# Fitting an antibody Fv to an acidic site on a Bacteroidia Ig-like domain-containing protein

The target, an Ig-like domain-containing protein from Bacteroidia: MLPKFLIADNSQEAIDLVYVVHTETPRCIIQCDLDGFYSNQRIYWIDEEPLSQDDIDTLLEEAEEFYEKELDNQEDIYDEEE

The starting Fv: VH: QVQLQESGPGLVKPSETLSLTCTVSGFSLSTYSIHWVRQAPGKGLEWLGVIYTNGQAYYNTPFTSRLTISVDTSKNQFSLKLSSVTAADTAVYYCARGKGSRLPHWGQGTLVTVSS VL: EIVLTQSPDFQSVTPKEKVTITCRASQSVYSLLHWYQQKPDQSPKLLIKHADELVSGIPSRFSGSGSGTDFTLTINSLEAEDAATYYCQQTRGQIKTFGQGTKLEIK

Modelled complex:
């Protein structure tokens, strides 16, 4: 079963950008910066974009929570290895 | 080790521009945002704004017209400029390292007094 | 703007007591709420991240709880070194805000 959110990057083509992948309907990919969820943000809808702005706002807030906690977790893991 | 050090004039006259520098070391400027926070004497912490690694800055609402935050990556320096200061701008000013939104590393702060 | 209101503003406490400080947000911040300790003439120090995650190196007598709008910082057995001012910080969205602070003093 896929987690509801995933983080991805493509350092070959999108240096310093991070992508939050929403794996449940409505599926989308949220572009942002490595150091800020609201910086350079763009939503790429895979499924149909929701009509309700409240639904979009809720999805973004959940994605923001995931982004913050996941990047913090990855920093702890990789900093320990250095 | 992560280090941040604020520096600035200490005393600024009303209506002038307050200018501060935050010199950083021990981390990659390409990875971490820098936040500015101030604290008036005997008062609480007030978030001023953030600059991200792409050079974009965002300011707390009361400061959008007076505050400029910038970065010079070649010098490992961040700058804060606050124009048209009054006595209400007297505070200890901190720079702090964030990744995302948390502030685990702070400079020691520098007191700026606005006095006529 | 999301306003954080802490309670109490000030508390005089005895060592070994359990101390509870609350932070209420004017709108939901999910778990994006963090706690800082500031001792006199020192910079703030991050204690708790994401409402309930203890930061490495912080004593286990500190704990946090809550989500949404109501959050609590707990010190289970107060020590003299815990005399300080405590701030909550919310980080939902672009504008970050701090609570007004809670000052703890030793009786």
């Amino acid at each position: 079963m896929l987690p509801k959110f995933l983080i991805a990057d493509n350092s070959q083509e999108a240096i310093d950008l991070v992508y939050v992948v929403h794996t449940e309907t409505p599926r989308c990919i949220i572009q942002c910066d490595l150091d800020g969820f609201y910086s350079n943000q763009r939503i790429y809808w895979i499924d149909e974009e929701p009509l309700s702005q409240d639904d979009i706002d809720t999805l973004l807030e959940e994605a923001e929570e995931f982004y913050e906690k996941e990047l913090d977790n990855q920093e702890d893991i990789y900093d320990e290895e250095e | 080790q992560v280090q941040l050090q604020e520096s600035g004039p200490g005393l600024v006259k009303p209506s002038e521009t307050l200018s501060l520098t935050c010199t950083v070391s021990g981390f990659s400027l390409s990875t971490y945002s820098i936040h500015w926070v101030r604290q008036a004497p005997g008062k609480g912490l007030e978030w001023l704004g953030v600059i991200y690694t792409n050079g974009q800055a965002y300011y707390n609402t009361p400061f959008t017209s007076r505050l400029t935050i910038s970065v010079d990556t070649s010098k490992n320096q961040f700058s804060l400029k606050l124009s048209s200061v009054t006595a209400a701008d007297t505070a200890v000013y901190y720079c702090a390292r964030g990744k995302g939104s948390r502030l685990p590393h702070w400079g020691q702060g520098t007191l700026v007094t606005v006095s006529s | 703007e999301i306003v954080l209101t802490q309670s109490p503003d000030f508390q005089s406490v005895t060592p070994k007591e359990k101390v509870t400080i609350t932070c209420r947000a004017s709108q939901s911040v999910y778990s994006l709420l963090h706690w800082y300790q500031q001792k006199p003439d020192q910079s703030p120090k991050l204690l708790i991240k994401h409402a309930d995650e203890l930061v490495s190196g912080i004593p286990s007598r500190f704990s946090g709880s809550g989500s949404g709008t109501d959050f609590t910082l707990t010190i289970n057995s107060l020590e003299a070194e815990d005399a300080a001012t405590y701030y909550c910080q919310q980080t939902r969205g672009q504008i970050k805000t701090f609570g007004q602070g809670t000052k703890l003093e030793i009786k």

The site is strongly acidic. A helical stretch presents E61, E64, E65, E68, D72 and E75, interspersed with Y67, K69 and L71, and a neighboring loop carries D35, G36, Y38 and S39. The light chain and CDR-H3 meet the helical stretch, while CDR-H2 meets the loop.

Binder residues carry H: or L: for the heavy or light chain, and target residues have no prefix. Numbering is sequential along each chain. Every structure and binding outcome here comes from computation, not experiment. Each design is made from, and compared with, the best so far, called the incumbent.

## 1. L:R92K

L:R92, in CDR-L3, lies against E61 and forms a salt bridge with it. True or false: L:R92K would favor binding?

Result: True, as predicted, and this design becomes the incumbent. Lysine keeps both interactions. Elsewhere, H:K99 gains a salt bridge to E75, and H:Y32 stops packing there. The local contacts do not explain the gain.

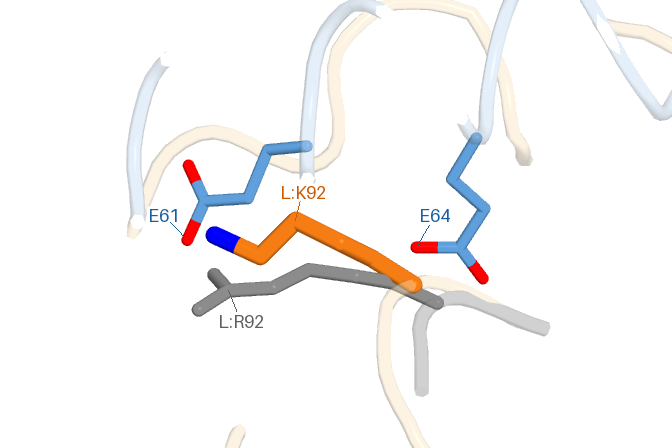
L:R92K beside E61 and E64, with the old side chain gray, the new one orange and target residues blue. Dashes in these pictures mark polar contacts in a single prediction; some don't hold up in repeat predictions, and the text doesn't count them.

## 2. L:S31E

L:S31, in CDR-L1, hydrogen-bonds to E65 through both backbone and side chain. Does L:S31E make a weaker binder?

Result: Yes, it is predicted to be weaker. Glutamate keeps the backbone bond and pairs with K69, but repulsion from nearby E65 and the lost hydroxyl bond probably cost more.

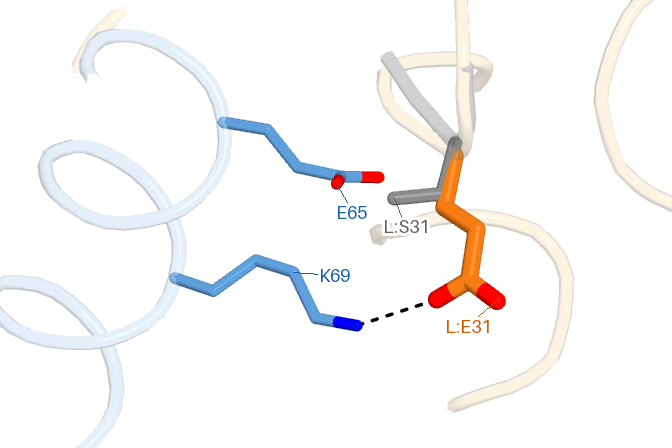
L:S31E with E65 and K69.

## 3. L:G93P

The backbone of L:G93, in CDR-L3, hydrogen-bonds to E64. Does L:G93P make the binder stick better?

Result: No, predicted binding is far worse, with no reliable pose. Proline lacks an amide hydrogen and restricts the backbone, so it may break that bond and distort the loop.

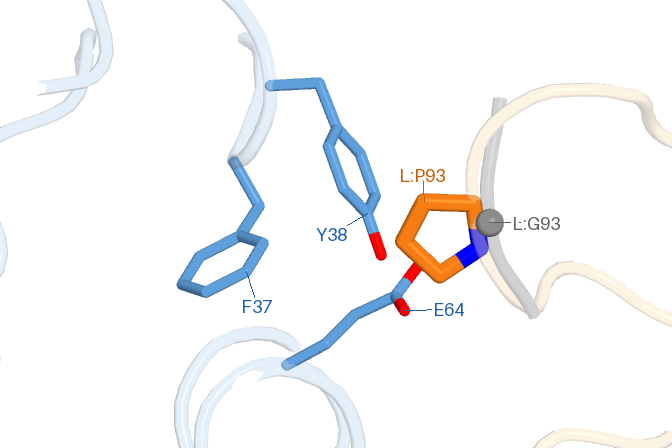
L:G93P laid onto the earlier pose, with F37, Y38 and E64.

## 4. L:E53T

L:E53, in CDR-L2, sits near the similarly charged D72. True or false: L:E53T would favor binding?

Result: False; predicted binding is about the same, and the incumbent stays. Threonine makes no lasting target contact, and H:R102 loses its salt bridge to E68, perhaps offsetting the relief from repulsion.

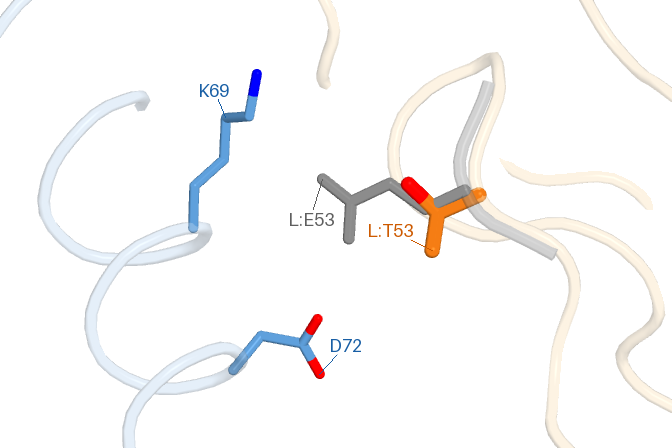
L:E53T with K69 and D72.

## 5. H:Y52L

H:Y52, in CDR-H2, rests against D35, G36 and S39. Does H:Y52L weaken binding?

Result: Yes, modelled binding weakens. Leucine reaches only D35, the pose shifts, H:N54 loses its hydrogen bond to S39, and CDR-H3 salt bridges rearrange. The broad ring probably seats this loop better.

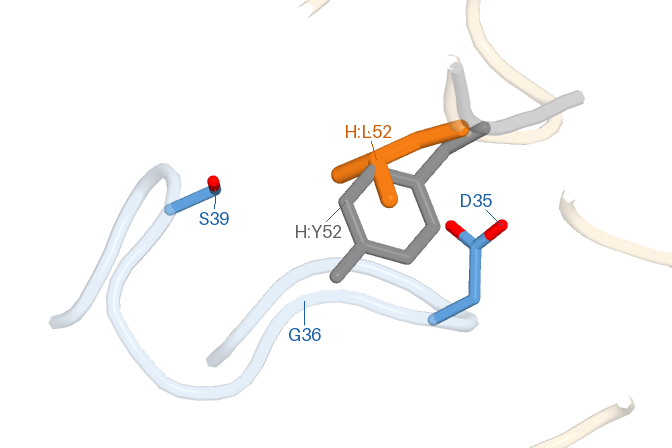
H:Y52L with D35, G36 and S39, the old binder laid onto the new pose.

## 6. L:L32R

L:L32, in CDR-L1, nestles among E64, E65 and E68. Does L:L32R improve binding?

Result: No, computed binding is far worse, and no trustworthy complex emerges. Despite the surrounding acids, this position may need compact packing against their aliphatic stems, which a long, charged arginine would disturb.

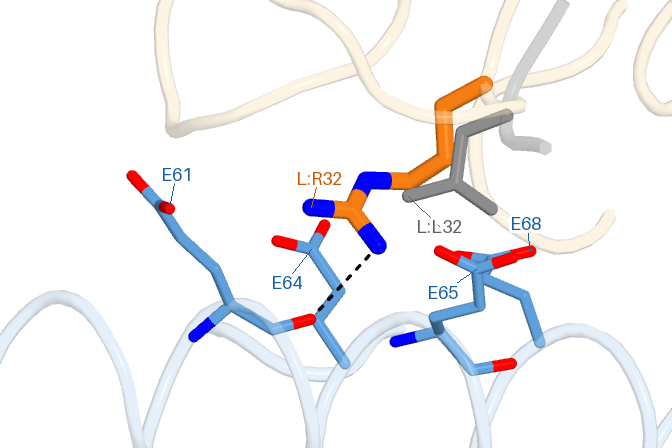
L:L32R with E61, E64, E65 and E68.

## 7. L:Y30E

L:Y30, in CDR-L1, hydrogen-bonds to E61 and lies across E61, E62 and E65. True or false: L:Y30E would favor binding?

Result: False; it is predicted to disfavor binding greatly, leaving the pose uncertain. The likely cause is trading a broad packing surface for a negative charge among glutamates.

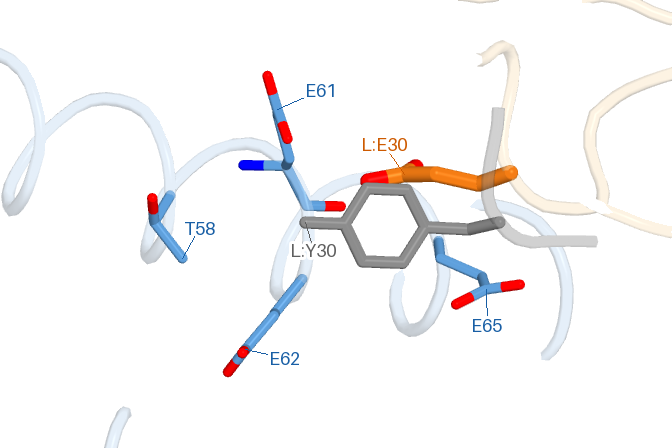
L:Y30E with T58, E61, E62 and E65.

## 8. L:S31F

The incumbent still has L:S31, with its hydrogen bonds to E65. Does L:S31F make a weaker binder?

Result: Yes, far weaker by prediction, and the binder cannot be placed with confidence. Phenylalanine lacks the hydroxyl and may crowd the helix. Together with L:S31E, this suggests a preference for a small hydrogen-bond donor.

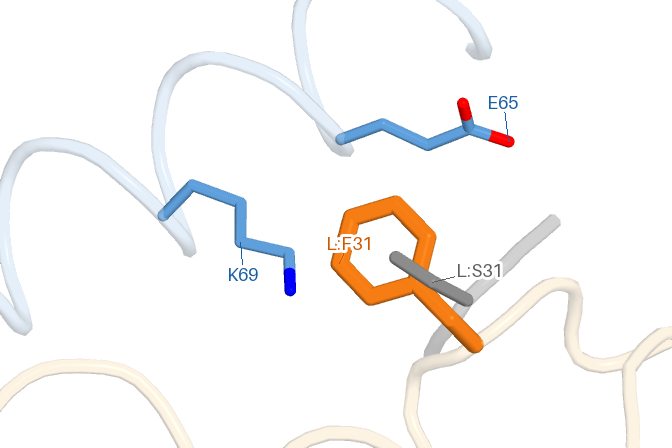
L:S31F with E65 and K69.

## 9. H:S101R

H:S101, in CDR-H3, holds E68 through backbone and side-chain hydrogen bonds. Does H:S101R make the binder stick better?

Result: No, expected binding is far worse, with no dependable pose. Arginine may not fit where serine approaches so closely, however suitable its charge.

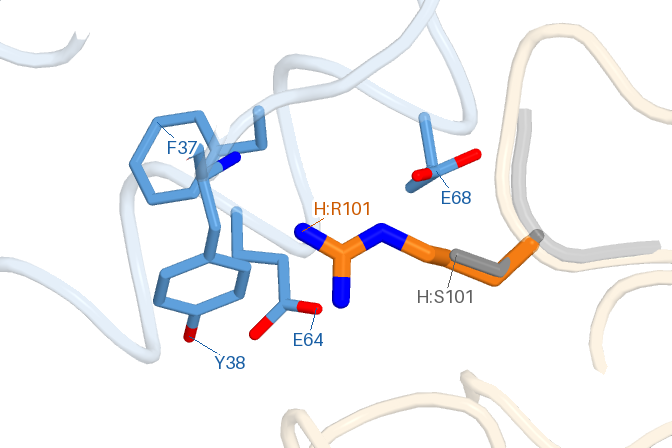
H:S101R laid onto the earlier pose, with F37, Y38, E64 and E68.

## 10. H:G100R

H:G100, in CDR-H3, only grazes E68. True or false: H:G100R would favor binding?

Result: False; it is predicted to disfavor binding. Arginine pairs with E68, contacts Y67 and L71, and hydrogen-bonds to the backbone of L34 and D35. These contacts come in a different pose, so accommodating arginine may compromise the wider fit.

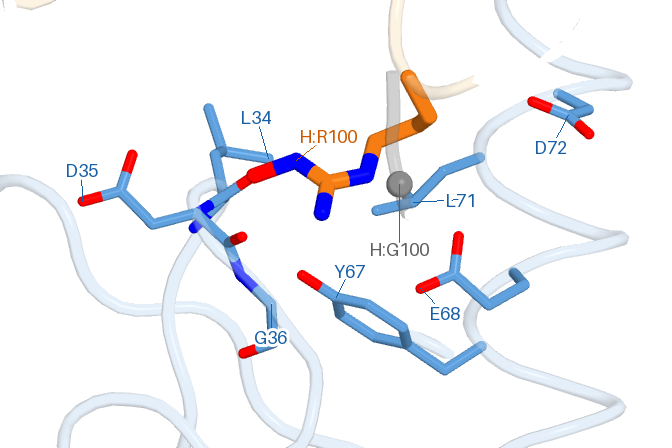
H:G100R with L34, D35, Y67, E68 and L71.

## 11. L:S31K and L:Q94M

L:S31 hydrogen-bonds to E65, while L:Q94, in CDR-L3, leans on Y38. Do L:S31K and L:Q94M together weaken binding?

Result: Yes, predicted binding is far weaker, and the pose is unresolved. Losing serine is a plausible cause given its earlier replacements, but neither mutation is tested alone.

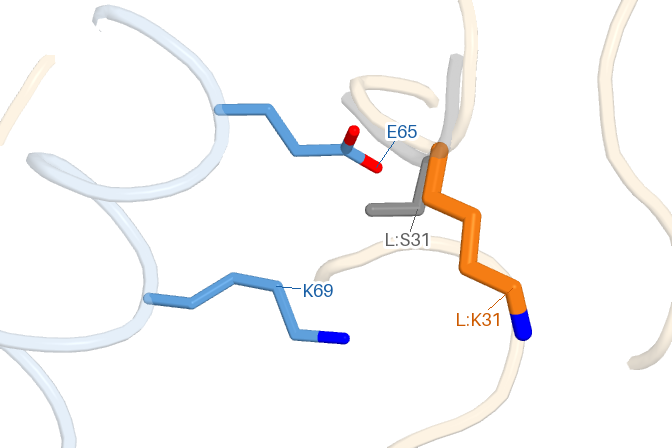
L:S31K with E65 and K69.

## 12. H:L29R and H:G100L

H:L29, in CDR-H1, has no stable target contact, and H:G100 just brushes E68. Do H:L29R and H:G100L make the binder stick better?

Result: Yes, predicted binding improves, and both enter the incumbent. H:R29 forms a salt bridge with D35. H:L100 hydrogen-bonds to D35 through its backbone and packs against D35, Y67, E68, L71 and D72. H:S33, H:Q56 and H:Y58 gain hydrogen bonds to the target loop, while H:T53 lets go of D35.

Leucine plausibly fills a partly hydrophobic patch more comfortably than arginine, but the credit cannot be divided between the two mutations.

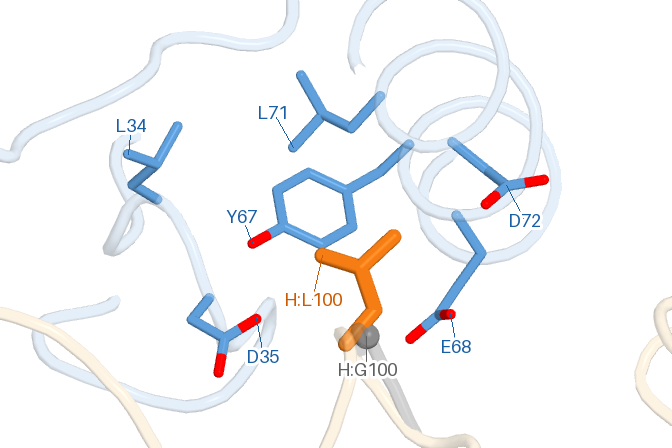
H:G100L with D35, Y67, E68, L71 and D72.

## 13. H:Y52P

H:Y52 now rests on G36 and S39. True or false: H:Y52P would favor binding?

Result: False; computed binding falls sharply, and no convincing pose is found. Like leucine, proline removes the aromatic surface, and it may also deform CDR-H2.

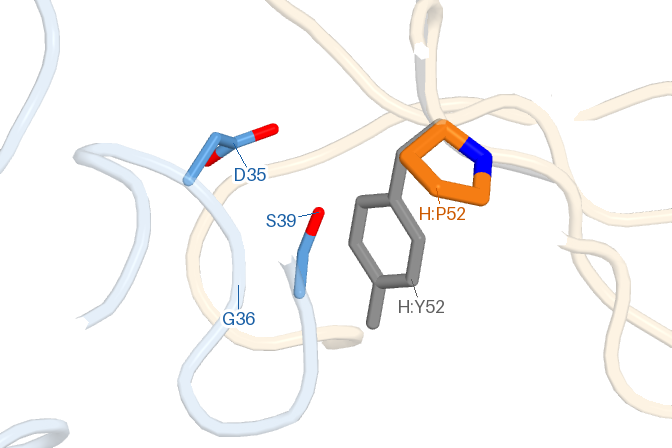
H:Y52P laid onto the earlier pose, with D35, G36 and S39.

## 14. H:R102Y

H:R102, in CDR-H3, meets D72 through packing and a salt bridge. Does H:R102Y make a weaker binder?

Result: Not weaker; it is predicted to be stronger, and becomes the incumbent. Tyrosine keeps the packing and hydrogen-bonds to D72. L:H50 gains packing and a hydrogen bond with E68, although D35 loses its bond to H:S33 and its packing with H:L100. A better fit along the helix may outweigh the lost charge.

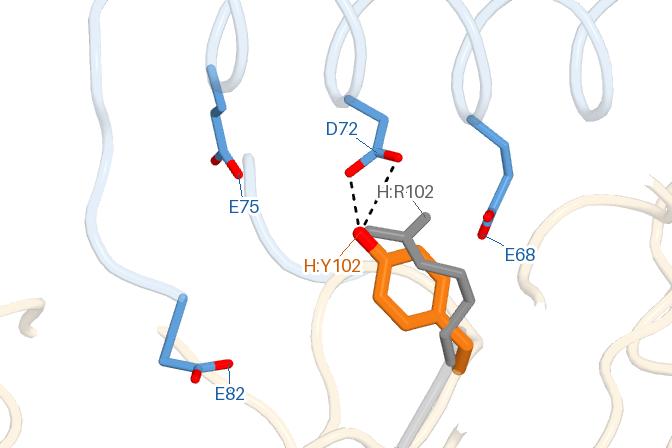
H:R102Y with E68, D72, E75 and E82.

## 15. H:Y102E

H:Y102 lies against D72 and hydrogen-bonds to it. Does H:Y102E improve binding?

Result: No, modelled binding is worse. Glutamate sits close to E68 and D72, H:S101 loses its backbone bond to E68, and H:K99 switches its salt bridge from E75 to D72. Repulsion and loss of the ring probably both contribute.

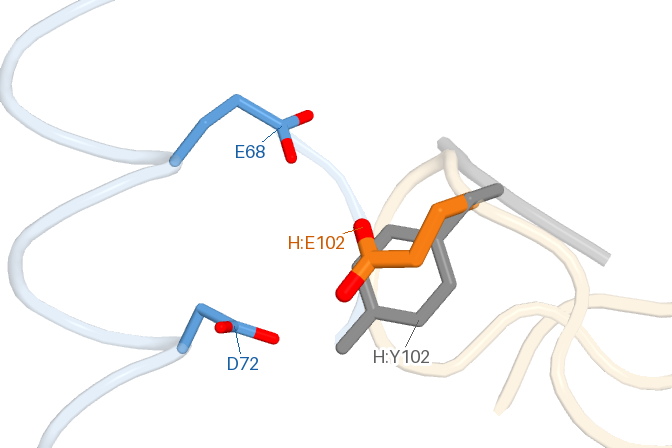
H:Y102E with E68 and D72.

## 16. H:K99R

H:K99, in CDR-H3, forms a salt bridge with E75. True or false: H:K99R would favor binding?

Result: False; predicted binding is essentially unaffected, so lysine stays. Arginine pairs with D35, D72 and E75 and packs against E75. The extra salt bridges may only repay the cost of displacing water.

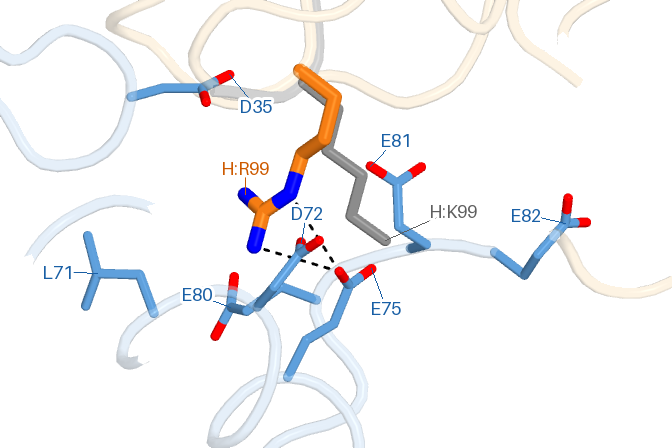
H:K99R with D35, L71, D72 and E75.

## 17. L:L32K and L:G93Y

L:L32 packs among E64, E65 and E68, and the L:G93 backbone bonds to E64. Do L:L32K and L:G93Y together weaken binding?

Result: Yes, expected binding is far weaker, with no reliable structure to inspect. Lysine may disrupt packing, and tyrosine may crowd CDR-L3. Either or both could be responsible.

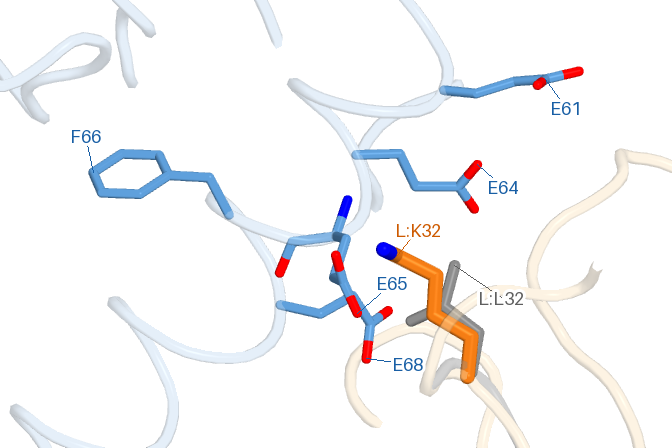
L:L32K laid onto the earlier pose, with E61, E64, E65 and E68.

## What the target wants

The best overall is design 14, which carries L:R92K, H:L29R, H:G100L and H:R102Y and is predicted to bind far better than the start.

Its sequence: VH: QVQLQESGPGLVKPSETLSLTCTVSGFSRSTYSIHWVRQAPGKGLEWLGVIYTNGQAYYNTPFTSRLTISVDTSKNQFSLKLSSVTAADTAVYYCARGKLSYLPHWGQGTLVTVSS VL: EIVLTQSPDFQSVTPKEKVTITCRASQSVYSLLHWYQQKPDQSPKLLIKHADELVSGIPSRFSGSGSGTDFTLTINSLEAEDAATYYCQQTKGQIKTFGQGTKLEIK

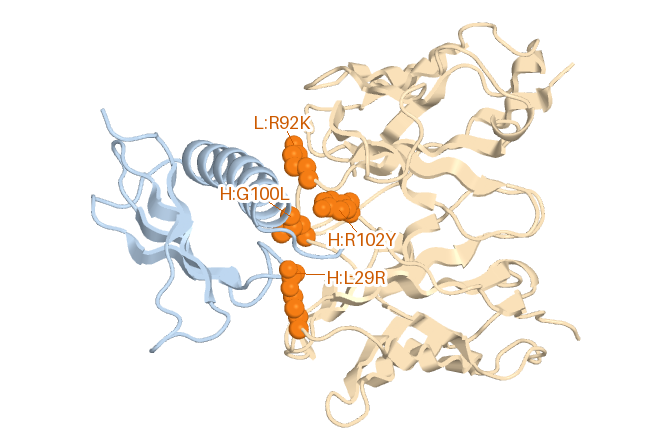
The final complex, with the target pale blue, the binder pale orange and side chains that differ from the start as orange spheres.

On the light chain, the predictions favor a close fit to the helical glutamates: tyrosine at L:30, a small hydrogen-bond donor at L:31, leucine at L:32 and glycine at L:93. Lysine is preferred to arginine at L:92, opposite E61.

On the heavy chain, they favor an aromatic ring at H:52 against the target loop, serine at H:101 for E68, and tyrosine at H:102 for D72. Either lysine or arginine serves at H:99. Leucine at H:100 covers Y67 and L71, though its benefit is seen only alongside H:L29R, whose salt bridge is absent from the final model.

The predictions argue against adding acids beside the target's carboxylates, putting proline at H:52 or L:93, and replacing the contact serines with bulky residues. Positive charge is no general remedy either, since arginine lowers predicted binding at L:32, H:100 and H:101. Even on this acidic surface, a side chain apparently has to fit before its charge can help.